Side-chain swaps in a minibinder against quinol monooxygenase YgiN

The target is quinol monooxygenase YgiN from Actinomycetes.

Target sequence: MTLCHPPLTGAEIAIIGQGVIDESRRADLMERLEVLRRIAADEPGTLAWQWYCDLKDPSVLCVYELYSDREALDLHREHVLHLLPGVGECFSTPIAPRRVRPMASRA

Starting minibinder sequence: MSKSSKKFLKLVAEYLEHRVKYARKASGEEREEYLKSIRRILETLAEKYKFLQKYSEKIKNAKNPDEFAEVIKEVAEEVEKQ

The structures and binding effects described here may be plausible, but all are computed predictions and none has been measured.

The first candidate makes the swap S4D in the starting design and scores far below it. The binder's S4, in its first helix, hydrogen bonds to target R32 and E89, whereas the aspartate version cannot be placed reliably on the target. A negative charge might suit the arginine, but it would probably repel the glutamate.

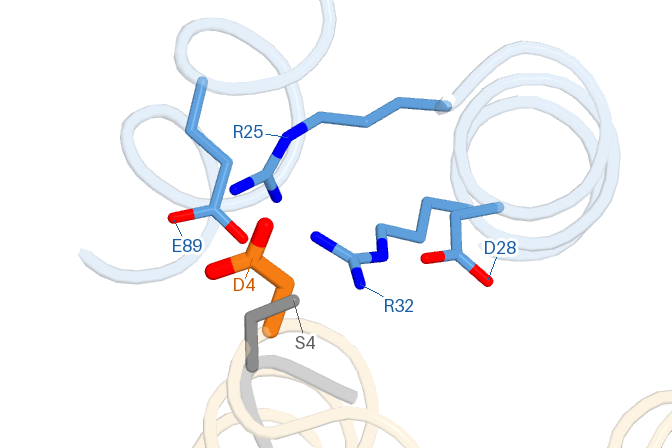
S4D laid onto the earlier pose near target R32 and E89, with the old side chain gray, the new one orange and target residues blue. Each close-up shows one of several predicted models, with close polar atoms joined by dashes; the discussion ignores those that don't recur across predictions.

R40Y, in the binder's second helix, is predicted to destabilize the complex greatly. The original arginine forms a salt bridge with target D42 and rests against target R38 despite their like charges. Tyrosine still touches R38, and binder T44 gains a hydrogen bond to that residue, but the salt bridge disappears. Pairing with D42 seems to matter more than relieving the repulsion.

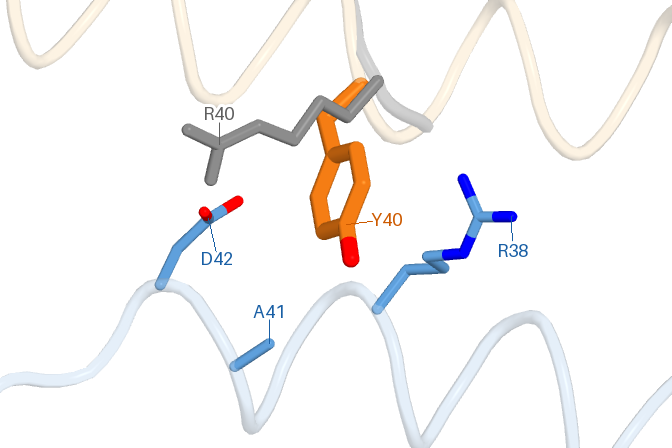
R40Y beside target R38, A41 and D42.

With S4W, the candidate comes out far behind in the prediction. No dependable binding arrangement emerges. Tryptophan is bulky and has no hydroxyl, so it is unlikely to reproduce serine's links to target R32 and E89.

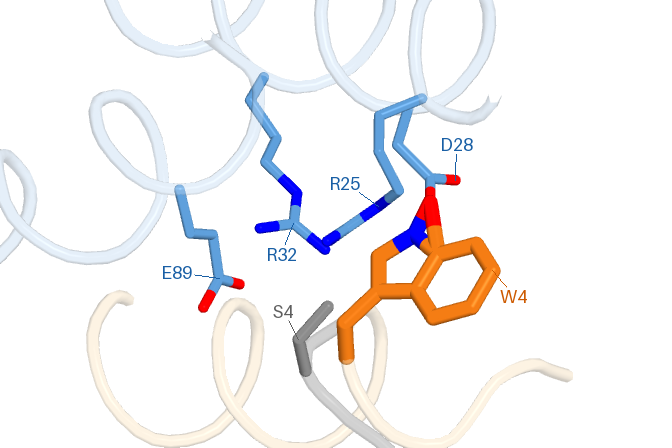
S4W among target R25, D28, R32 and E89.

R40H and I41V together score far below the starting design. Binder I41 normally lies against target R38 and I39, next to the R40 salt bridge. Histidine is shorter than arginine and mostly neutral, making it a doubtful partner for target D42. The model cannot settle where this candidate sits, however, and the pair alone does not show which swap is responsible.

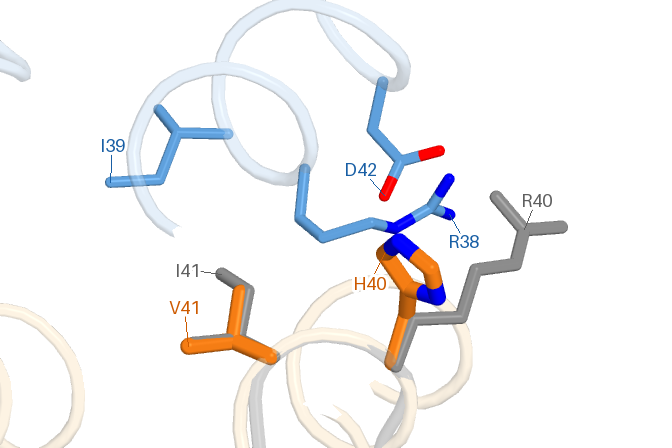
R40H and I41V laid onto the earlier pose, with target R38, I39 and D42.

Combining R19A with R40I is predicted to destabilize the complex severely. Alanine cannot make the hydrogen bond from R19, in the binder's first helix, to target H79, and isoleucine cannot pair with the charge of target D42. Either loss could explain why the binder's placement becomes uncertain.

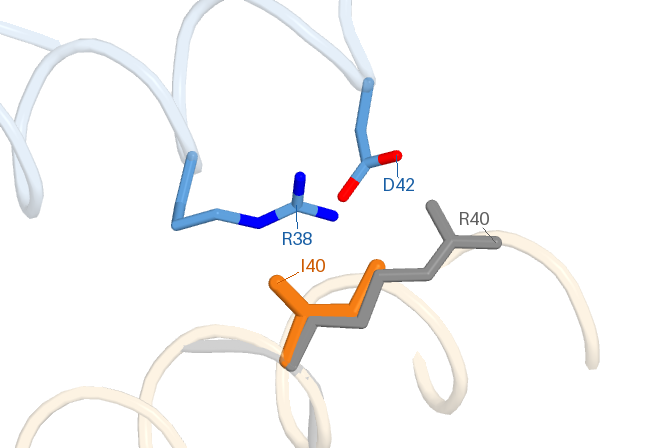
R40I superimposed on the earlier pose near target R38 and D42.

The next candidate carries F8R and scores far below the running best, still the starting design. F8, in the binder's first helix, nestles against target R32, V35 and L83. Arginine would bring a positive charge to nonpolar side chains and another arginine, a likely reason that no trustworthy complex is obtained.

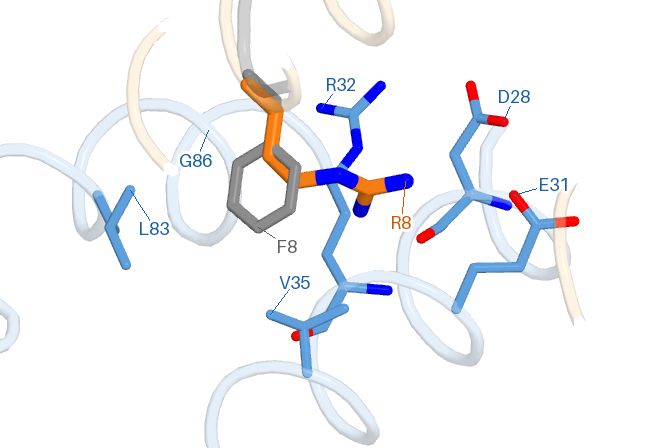
F8R laid onto the earlier pose, with target residues including R32, V35 and L83.

F8M with Y49V comes out far behind in the prediction. Methionine keeps binder position 8 nonpolar but gives up the flat ring, while valine shortens a binder loop residue that leans on target E31. Both could reduce the surface in contact, though the modelled arrangement is too uncertain to confirm this.

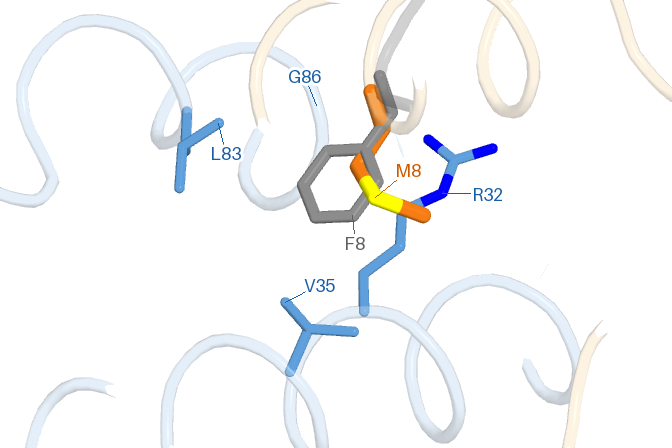
F8M on the earlier pose, with target R32, V35, L83 and G86.

A candidate with V12F and R40Y scores far below the running best. V12, in the binder's first helix, fits against target V35 and L83, where phenylalanine may be too large. There is no reliable structure to check, and since R40Y is already costly alone, this says little about position 12.

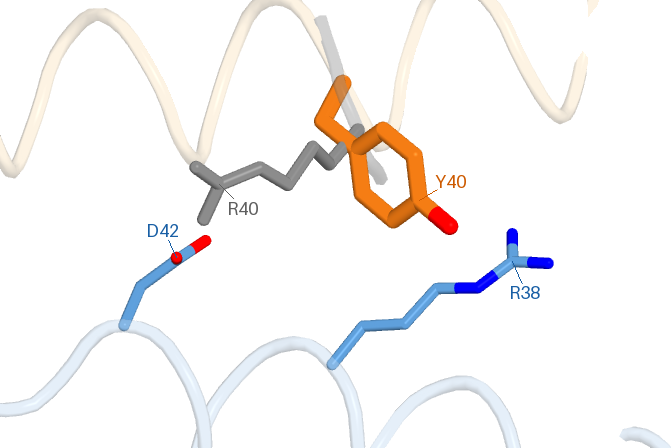
R40Y next to target R38 and D42.

S2L and L11M are together predicted to destabilize the complex greatly. Binder S2, in the opening loop, hydrogen bonds to target D28, while leucine there finds no lasting partner. Binder L11 only grazes target H82 and L83, and methionine meets them more fully. Elsewhere, binder T44 gains a hydrogen bond to target R38, but binder R40 stops resting on R38, and binder S4 loses its bonds to target R32 and E89. The losses apparently outweigh the gains, which shows why contacts away from a swap also need checking.

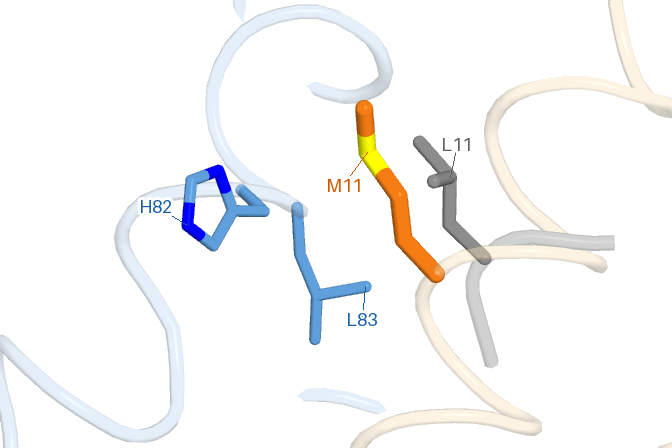
L11M beside target H82 and L83.

Pairing S5G with L11V puts the candidate far behind in the prediction. Its position on the target is unresolved. Glycine removes the hydroxyl of binder S5, which hydrogen bonds to target R32, and both new residues favor helices less than those they replace. A less stable first helix is one possible cause.

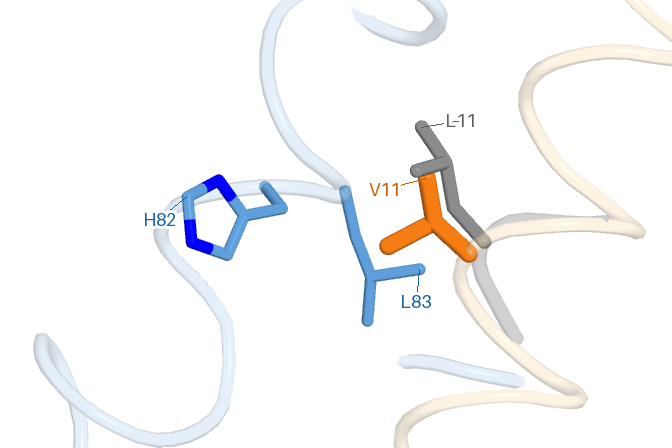
L11V with target H82 and L83.

S37K scores far below the running best. S37, in the binder's second helix, sits against target D42 and hydrogen bonds to it. Lysine looks attractive opposite an aspartate, yet it yields no convincing bound structure. The site may suit only a short side chain that can make a close hydrogen bond.

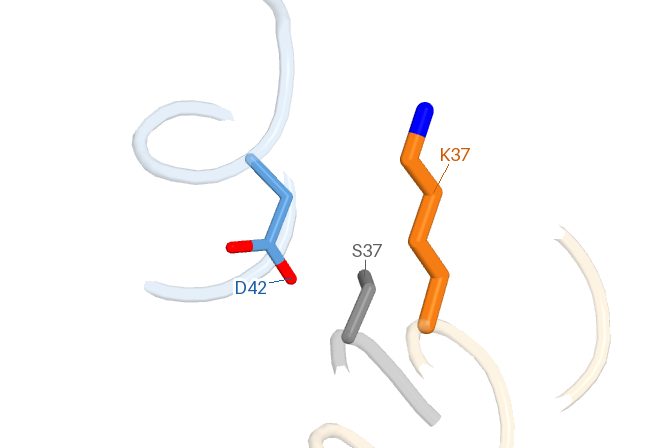
S37K near target D42.

I41V on its own is predicted to stabilize the complex greatly. Isoleucine at this second-helix position touches target R38 and I39, whereas valine, one carbon smaller, touches only R38. The contacts alone do not explain the gain, although less bulk may let the helices settle together more comfortably. The result also points to R40H as the likely problem in the earlier pair. This candidate becomes the running best, and V41 is carried forward.

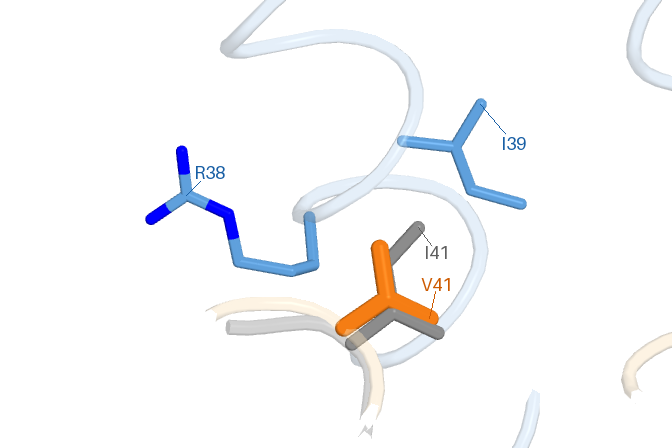
I41V beside target R38 and I39.

On that background, Y22A with S37A comes out far behind in the prediction. Binder position 22 has no persistent contact with the target before or after. A37 still touches target D42 but lacks the hydrogen bond, the binder shifts, and its V12 parts from target L83. The missing bond may be responsible, though Y22 could also support the binder's own fold.

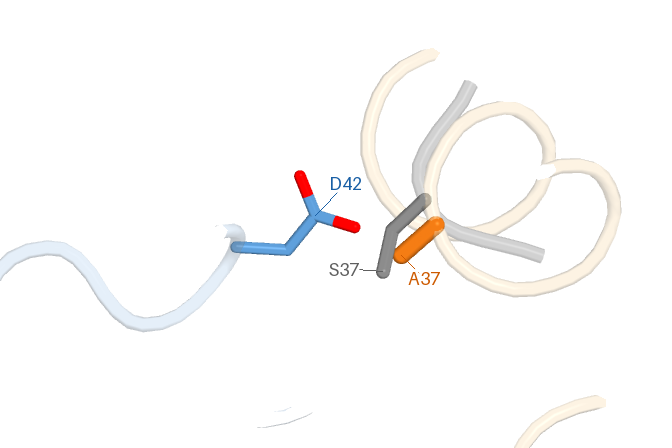
S37A with target D42.

The swap Y49F scores far below the running best. Binder Y49 lies against target E31, and removing just its hydroxyl leaves the docking in doubt. The polar tip may help at this charged edge, but the modelled contact does not account for so large an effect.

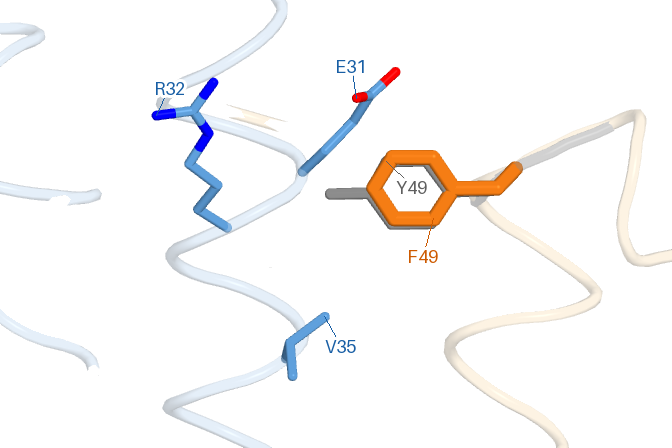
Y49F laid onto the earlier pose near target E31, R32 and V35.

Taken alone, S37A is predicted to destabilize the complex severely. The binder has no well-defined placement even with its Y22 intact. Together with the lysine result, this suggests that position 37 needs both small size and a hydrogen bond to target D42.

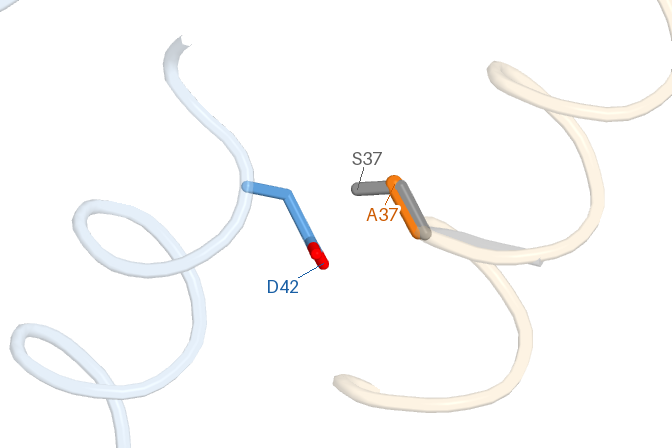
S37A superimposed on the earlier pose beside target D42.

S5T with L11A comes out ahead in the prediction. Threonine keeps the hydrogen bond to target R32 and adds a methyl group. Binder A11 rests on target H82, where leucine only brushed H82 and L83, and binder F8 now also reaches target L36. The first helix may be seated more snugly, but neither swap can be credited separately. Both join V41 in the new running best.

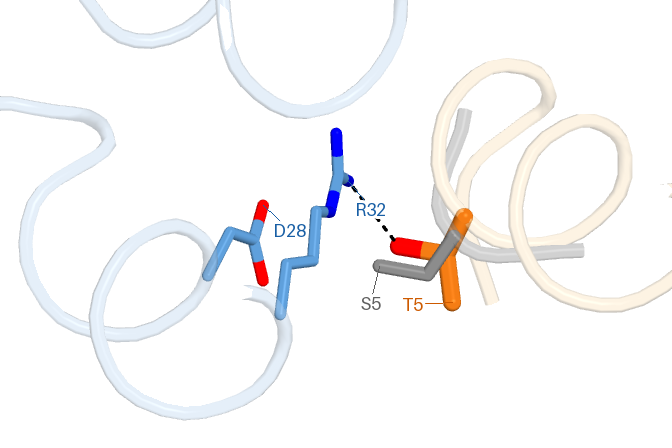
S5T near target D28 and R32.

S4A and R19E together score far below this running best. Alanine lacks the hydroxyl that links binder S4 to target R32 and E89, and glutamate shortens the binder side chain that reaches target H79 while reversing its charge. Polar contacts at both ends of the first helix are therefore at risk, though no reliable structure shows what replaces them.

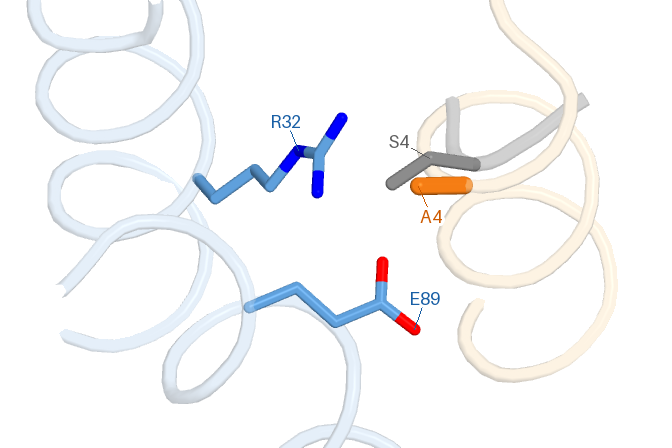
S4A on the earlier pose, with target R32 and E89.

The combination of S4T and K48V is predicted to destabilize the complex greatly. Threonine retains a hydroxyl, but its methyl group may crowd target R32 and E89. Valine removes the long side chain of K48, which lies along target E34 from the binder's second helix. The resulting placement is uncertain, and either swap could be the cause.

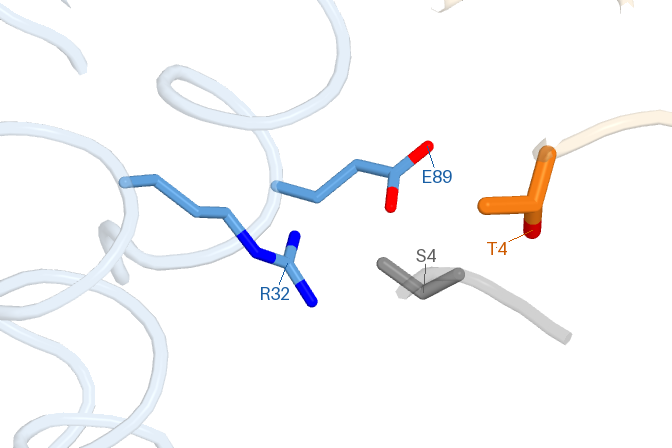
S4T laid onto the earlier pose near target R32 and E89.

With S2D, the candidate scores about level with the running best. In that design, binder S2 only skims target R32. Aspartate gains a salt bridge to target R25 but sits near the like charge of target D28, and binder A11 loses contact with target H82. These effects seem to cancel, and the swap is not kept.

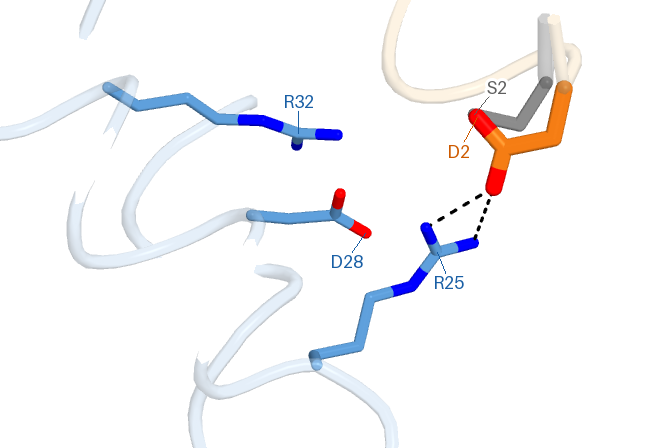
S2D among target R25, D28 and R32.

The best design overall carries S5T, L11A and I41V. It scores far above the starting design, and its interface is predicted with confidence.

Final sequence: MSKSTKKFLKAVAEYLEHRVKYARKASGEEREEYLKSIRRVLETLAEKYKFLQKYSEKIKNAKNPDEFAEVIKEVAEEVEKQ

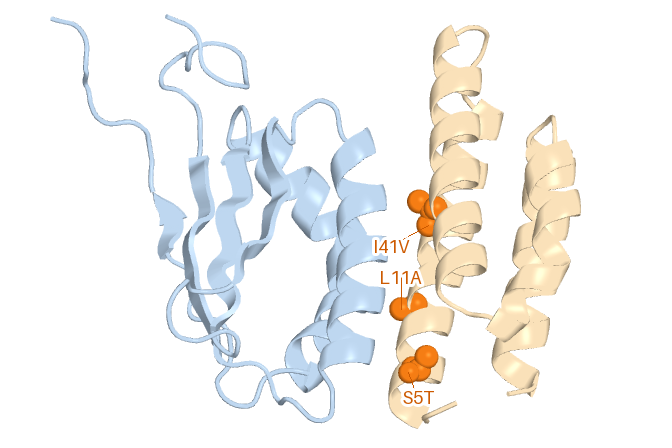
The whole final complex, with the target pale blue, the binder pale orange and the side chains changed by S5T, L11A and I41V as orange spheres.

Against this target, the predictions favor a nonpolar center held between closely fitted polar contacts. On the binder's first helix, aromatic F8 and compact V12 cover the target patch around V35 and L83, while binder Y15 lies against target I39 and H79. Small hydroxyl side chains suit the start of that helix: serine at position 4 for target R32 and E89, and serine or threonine at position 5 for R32. Farther along, binder R19 supplies a hydrogen bond to target H79.

On the second helix, the predictions favor serine at 37 and arginine at 40, both engaging target D42. Binder T44, L45 and K48 cover the region around target E34 and V35, and the following loop does better with tyrosine at 49, against target E31. Smaller nonpolar residues are favored at binder position 41 (valine) and, in company with T5, at position 11 (alanine).

In the binder, the predictions argue against negative charge or bulk at position 4, positive charge at position 8, removing the hydroxyl of S37 or Y49, and giving up the R40 salt bridge. They favor modest adjustments of size that leave the polar links to target R32, D42, H79 and E89 in place.